The target was the terminase small subunit of Lactococcus phage p2.

Target sequence: MQTQKGGRPTILPKMYEEPLFSQIIDKIESGCNDREIYTSLHCSAKTFRKWRDDNIKAYDEAKSIARGNLLELAESALASKLTVRTLKETETIYDADGNVEKVKVKEKELDKDSLVAMMVAKAGNPELYNPTEWRRLQQEESSAHDLKAKIEELDDYKLSKYKTPEIEVPEGFE

Starting minibinder: SSVPELIVQTVARMARIRQLQAEVIEDLATSPDDPARRERLSERLDALDDLEQQLRSLLVQLDAQ

All structures and outcomes here came from computational predictions, not from experiments.

The first variant combined Arg18Lys, Glu43Arg and Gln53His in the binder, and predicted affinity was essentially unchanged. On helix 1, Lys18 lay against target Arg67 as the arginine had. On helix 2, Arg43 found no lasting partner, while His53 settled against target Asn33. The binder shifted and its Asp50 lost a salt bridge to target Arg35. The starting design remained the running best.

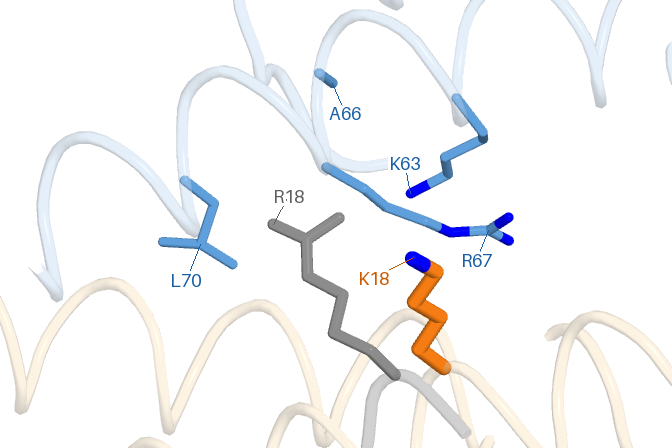
Arg18Lys beside target Lys63, Arg67 and Leu70, with the old side chain gray, the new one orange and target residues blue. These views use one predicted model apiece and draw its polar contacts as dashes; some don't hold up in repeat predictions, and the text doesn't count them.

With Ser1His, Leu41Lys and Asp49Arg, the binder was predicted to bind far more weakly. No reliable pose emerged. Ser1 and Leu41 had made little or no contact, whereas Asp49 on helix 2 had formed a salt bridge with target Lys63. Turning that attraction into repulsion was a plausible cause, though it was not tested alone.

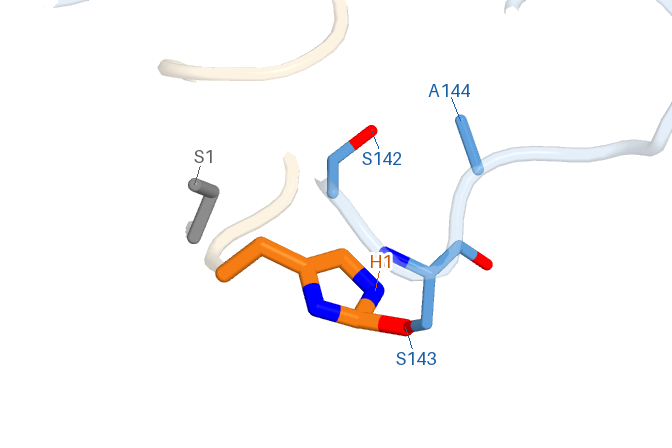
Ser1His near target Ser142, Ser143 and Ala144, with the old binder overlaid on the new pose.

Ala22Asp, Gln53Lys and Leu59Trp together lowered predicted affinity. Lys53 gained a salt bridge to target Glu36, and Trp59 covered target Ala77 as well as Ala74. However, Asp22 put a negative charge near target Asp60, and the binder's Val8 and Val11 came away from target Met119 and Ala74. Those costs may have outweighed the gains.

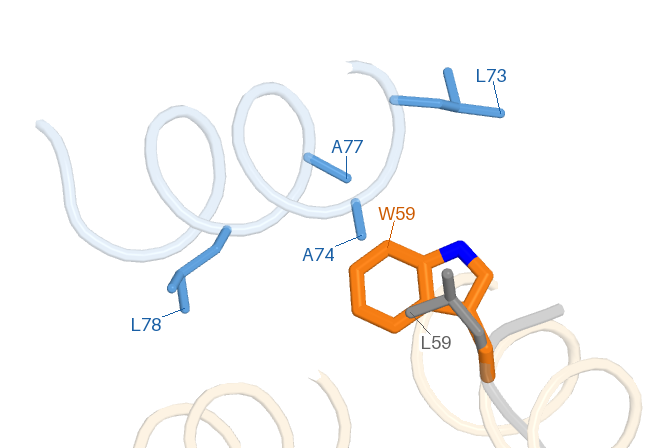
Leu59Trp with target Leu73, Ala74, Ala77 and Leu78.

The set Leu28Arg, Asp46Glu and Asp63Met was predicted to be severely damaging. Previously, Leu28 had grazed target Arg52, Asp46 had paired with target Arg49, and Asp63 had rested on target Ala77. Arg28 might have been repelled by the nearby arginine, but the variant's placement was too uncertain to tell.

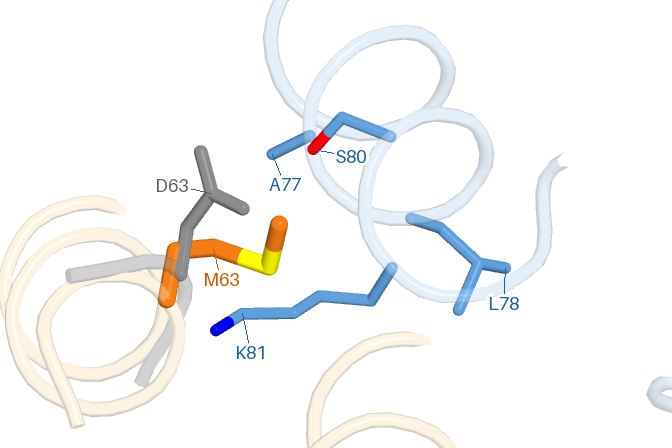
Asp63Met near target Ala77, Ser80 and Lys81, with the old binder overlaid on the new pose.

Val8Met, Ile25Tyr and Ala47Trp made the modelled interface deteriorate sharply, leaving no dependable pose. All three enlarged side chains that were already in contact: Val8 with target Leu78 and Met119, Ile25 with the target's Ile56 to Lys63 stretch, and Ala47 with target Tyr162. Crowding at any of these sites could have been responsible.

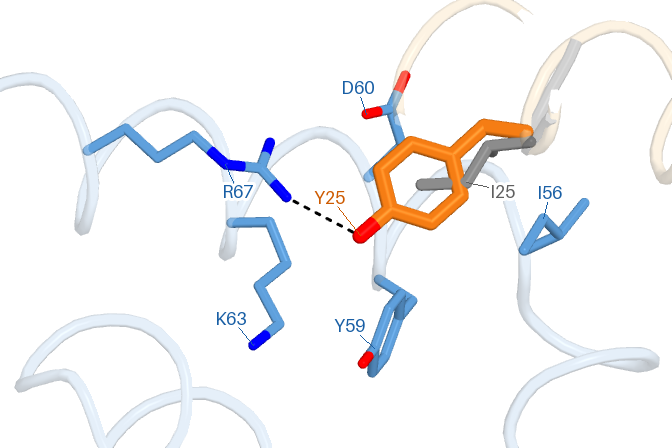
Ile25Tyr near target Ile56, Tyr59, Asp60 and Lys63, with the old binder overlaid on the new pose.

A variant carrying Pro4Val, Glu43Val and Glu52Leu was predicted to bind more weakly. Val4 traded target Leu82 for Leu78 and Val116, and Val43 met target Asp155. Leu52, despite being more hydrophobic, lost the glutamate's contact with target Leu70. The binder also moved, and the salt bridge from its Asp50 to target Arg35 broke.

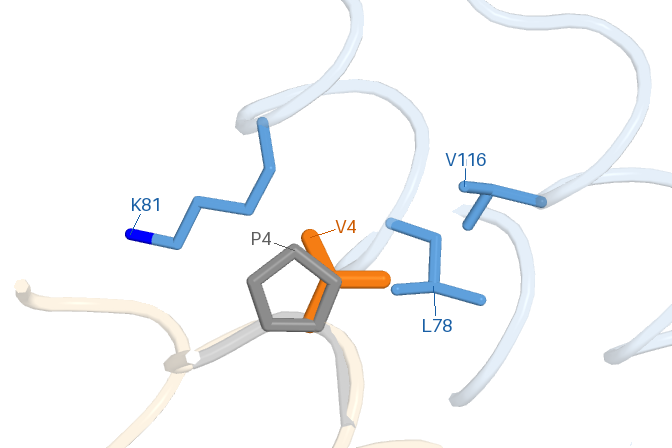
Pro4Val near target Leu78, Lys81 and Val116, with the old binder overlaid on the new pose.

Leu51Ala and Arg56Lys, both on helix 2, were predicted to be tolerated, without any gain. In a shifted pose, Ala51 touched target Leu159 instead of Leu154 and Tyr162. Lys56 lost the arginine's packing against target Leu70 but kept the hydrogen bond to the backbone of target Gly31, which either side chain can donate.

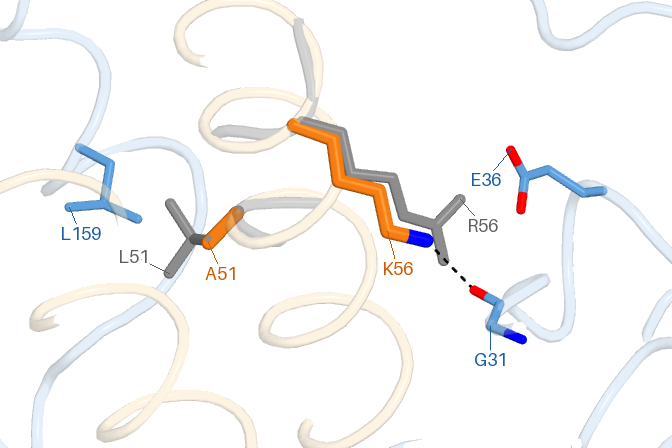
Arg56Lys and Leu51Ala near target Gly31, Glu36 and Leu159, with the old binder overlaid on the new pose.

After Val3Trp, Leu20Phe and Asp27Gln on helix 1, predicted affinity stayed about level. Trp3 left target Lys81 for His145 and Leu147, Phe20 spread from target Lys163 onto Leu159, Ser160 and Tyr162, and Gln27 leaned on target Thr164. The contacts did not explain why this wider coverage brought no benefit.

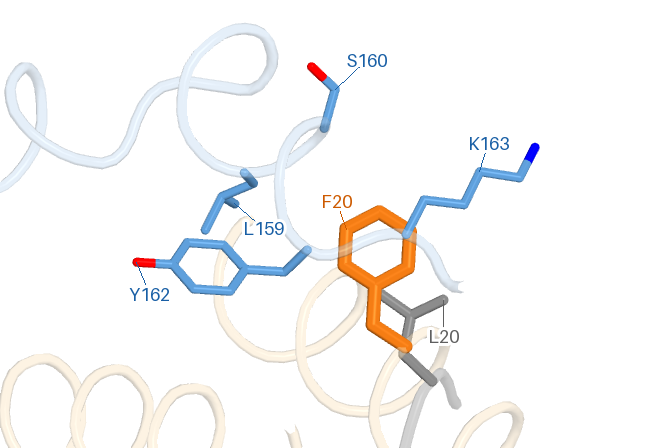
Leu20Phe with target Leu159, Ser160, Tyr162 and Lys163.

Arg13Ala, Leu28Ile and Ala29Arg were expected neither to help nor to hurt. Ala13 gave up the arginine's packing and its hydrogen bond to the backbone of target Leu154. Position 28 stayed marginal, while Arg29 added a salt bridge to target Asp60. Loss and gain may have cancelled, or neither mattered much.

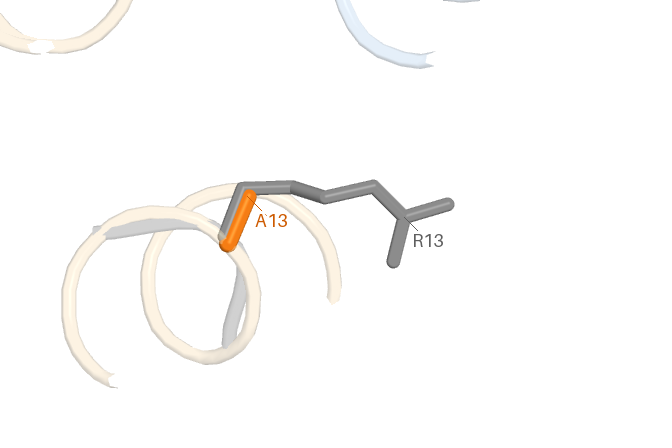
Arg13Ala, with the old binder overlaid on the new pose and no target residue near enough to draw.

Predicted affinity was much lower with Arg13Ser, Asp49Ser and Gln65Leu. The binder repositioned, with Ser13 losing target Leu154 and Leu65 at its tip reaching target Leu87 and Val116. Ser49 made a hydrogen bond to target Tyr59 in place of the salt bridge to Lys63. Since removing Arg13 had been tolerated before, suspicion again fell on the loss of Asp49.

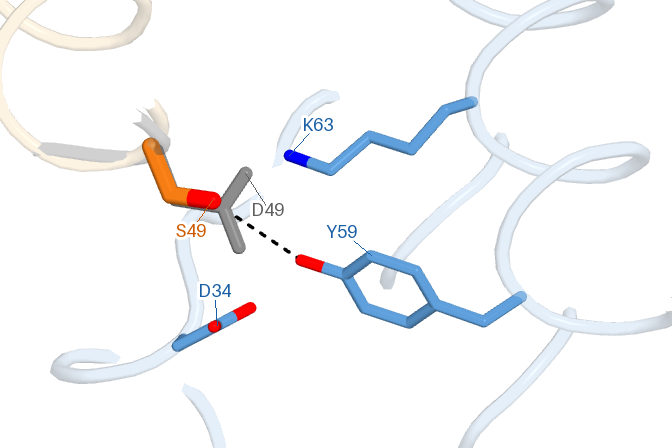
Asp49Ser near target Asp34, Tyr59 and Lys63, with the old binder overlaid on the new pose.

Val8Phe, Ser42Gln and Gln53Tyr were expected to hurt badly, and the binder could not be placed with confidence. Gln53 had been peripheral, but Val8 had fitted against target Leu78 and Met119, and Ser42 had hydrogen-bonded to target Arg52. Either of those sites may have lacked room for a larger residue.

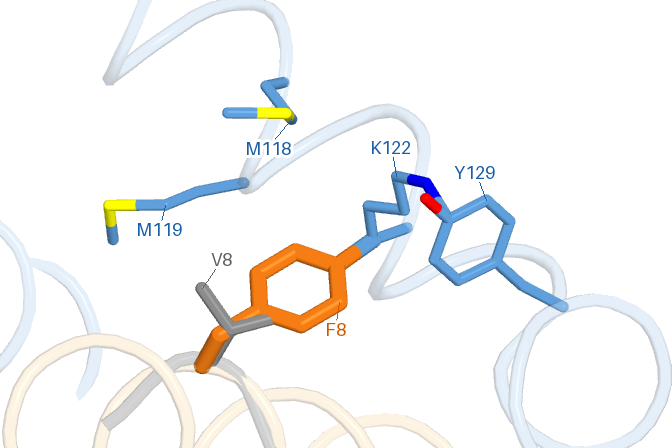
Val8Phe near target Met118, Met119, Lys122 and Tyr129, with the old binder overlaid on the new pose.

With Arg18Lys and Asp63Ala, the modelled interface improved slightly. Lys18 touched target Leu70 as well as Arg67. Ala63 stayed on target Ala77, a nonpolar neighbour that may suit it better than a carboxylate, and the backbone hydrogen bond to target Lys81 passed from binder position 63 to Gln65. Some packing on target Leu70 and Met119 was lost elsewhere. Both edits were carried forward into the new running best.

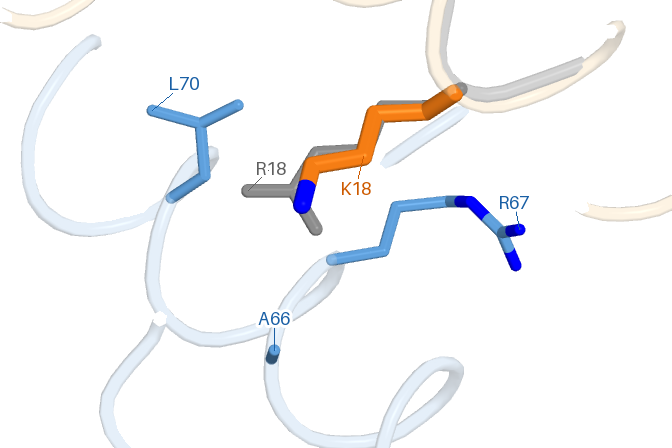
Arg18Lys near target Ala66, Arg67 and Leu70, with the old binder overlaid on the new pose.

Adding Thr10Ile, Ser42Trp and Gln54His gave a variant predicted to bind far more weakly. It had no trustworthy pose. Thr10 and Gln54 had hardly engaged the target, whereas Ser42 had sat against target Arg49 and Arg52. As with glutamine earlier, a bigger side chain there may simply not have fitted.

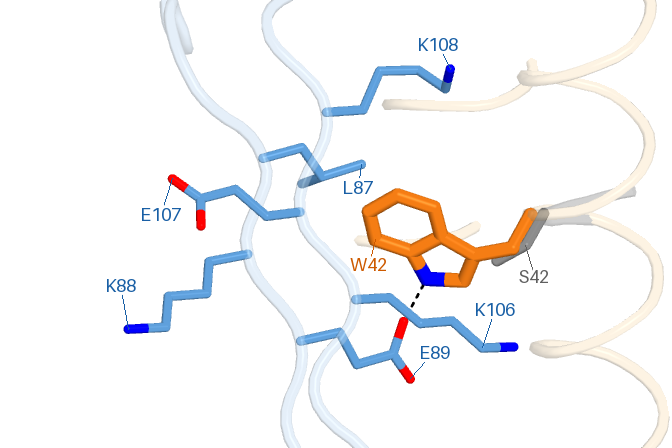
Ser42Trp near target Leu87, Lys88, Glu89 and Lys106, with the old binder overlaid on the new pose.

Leu51Glu and Gln61Asp left predicted affinity about where it was, and neither was kept. Leu51 had touched target Ile151 in the running best, while Glu51 lay against target Leu154 and Tyr157. Position 61, previously free, gained a salt bridge to target Lys150, perhaps offsetting the cost of a charge beside hydrophobic residues.

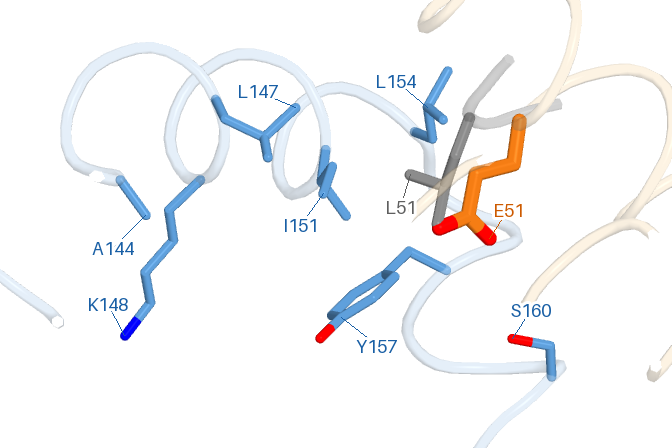
Leu51Glu with target residues including Ile151, Leu154 and Tyr157.

The variant with Arg13Glu, Leu41Ala and Asp50Glu was predicted to bind more tightly. Arg13 had only brushed target Lys150, but Glu13 lay against it and Leu147, plausibly because an acid suits a lysine neighbour. Position 41 still had no steady contact, and Glu50 preserved the salt bridge to target Arg35. As the pose shifted, binder Val11 moved from target Ala74 to Leu71 and Ala123, and binder Ile7 took over Ala74. All three edits joined the running best.

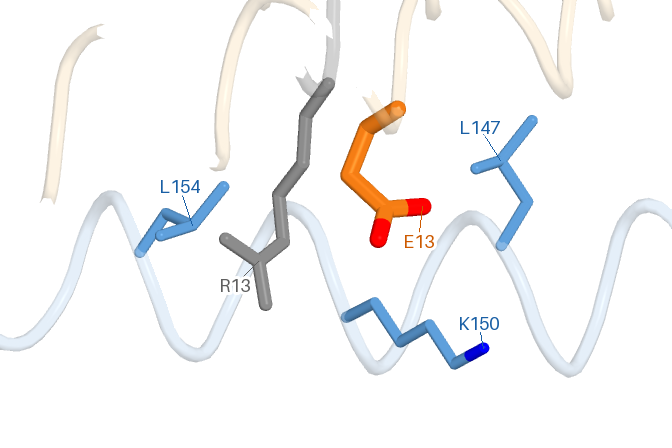
Arg13Glu with target Leu147, Lys150 and Leu154.

Gln19Tyr, Gln61Trp and Gln65Trp were predicted to be neutral and were not retained. Tyr19 kept target Trp134 and added Gln138. Where the glutamines had made little or no contact, Trp61 covered target Tyr157, Lys158, Lys161 and Tyr162, and Trp65 reached target Lys161. Again, aromatic packing near the target's C-terminus brought no predicted gain, for no evident reason.

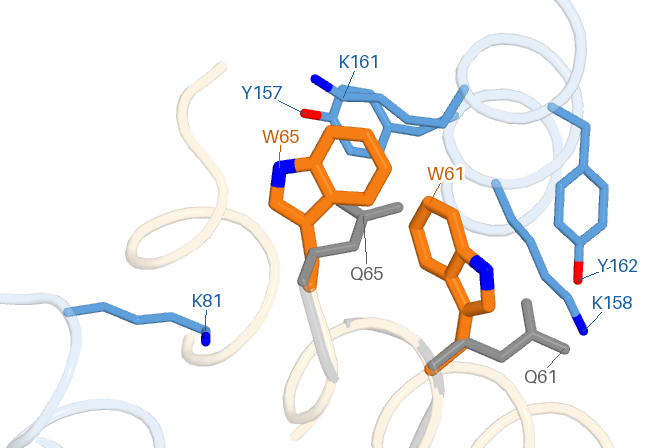
Gln61Trp and Gln65Trp with target Lys81, Tyr157, Lys158, Lys161 and Tyr162.

Thr10Ile, Lys18Glu and Gln54Met raised predicted affinity, and all were kept. Met54 packed against target Ile151, which the glutamine had only skimmed, a sensible hydrophobic match. Ile10 had no stable partner. Glu18 gave up the lysine's salt bridge to target Glu127 but stayed against target Arg67, now with a complementary charge. Binder Asp49 also gained a hydrogen bond to target Asn33. The credit could not be assigned to any single edit.

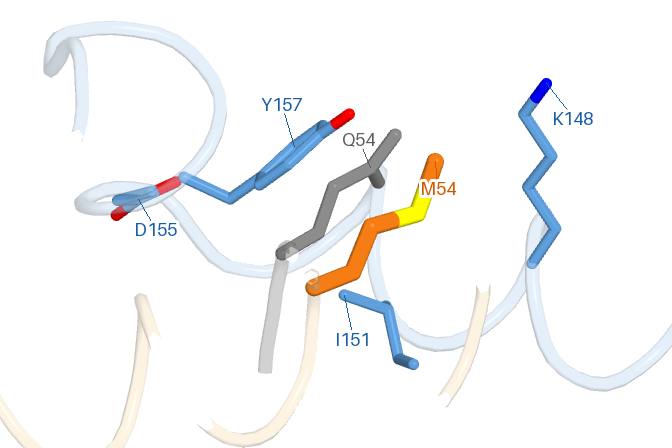
Gln54Met with target Lys148, Ile151, Asp155 and Tyr157.

That variant was the best overall, with a confidently modelled interface and far higher predicted affinity than the start. It differed by Thr10Ile, Arg13Glu, Arg18Glu, Leu41Ala, Asp50Glu, Gln54Met and Asp63Ala.

Final design: SSVPELIVQIVAEMARIEQLQAEVIEDLATSPDDPARRERASERLDALDELEQMLRSLLVQLAAQ

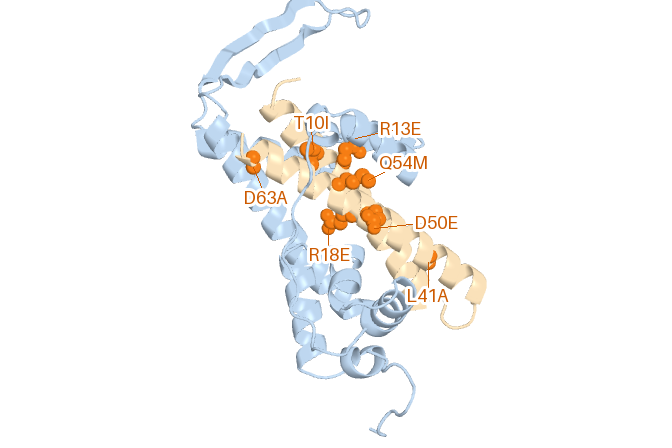
The final complex, with the target pale blue, the binder pale orange and side chains that differ from the start as orange spheres.

The predictions favored a binder that met this target's hydrophobic patches with moderately sized nonpolar side chains. Binder Ile7, Val8, Val11, Met14 and Leu59 covered the surface formed by target Leu70, Leu71, Ala74, Leu78, Met119 and Ala123. Binder Leu51, Met54 and Leu55 covered the patch around target Leu147 and Ile151.

They also favored acids opposite the target's basic residues. Naming the binder residue first, the salt bridges ran from Glu13 to Lys150, Asp46 to Arg49 and Arg52, Asp49 to Lys63, Glu50 to Arg35, and Glu52 to Lys63 and Arg67. Binder Glu18 also rested on target Arg67. A small polar residue suited binder position 42, and a hydrogen-bond donor at 56 suited the backbone of target Gly31.

Because edits always came in groups, the warnings are inferences. Every variant that replaced binder Asp49 or enlarged Val8 or Ser42 was predicted to bind far more weakly, and extra aromatic contact with the target's C-terminal stretch did not pay. The predictions favored keeping aspartate at 49, avoiding bulk at 8 and 42, and matching charge and shape over simply adding surface.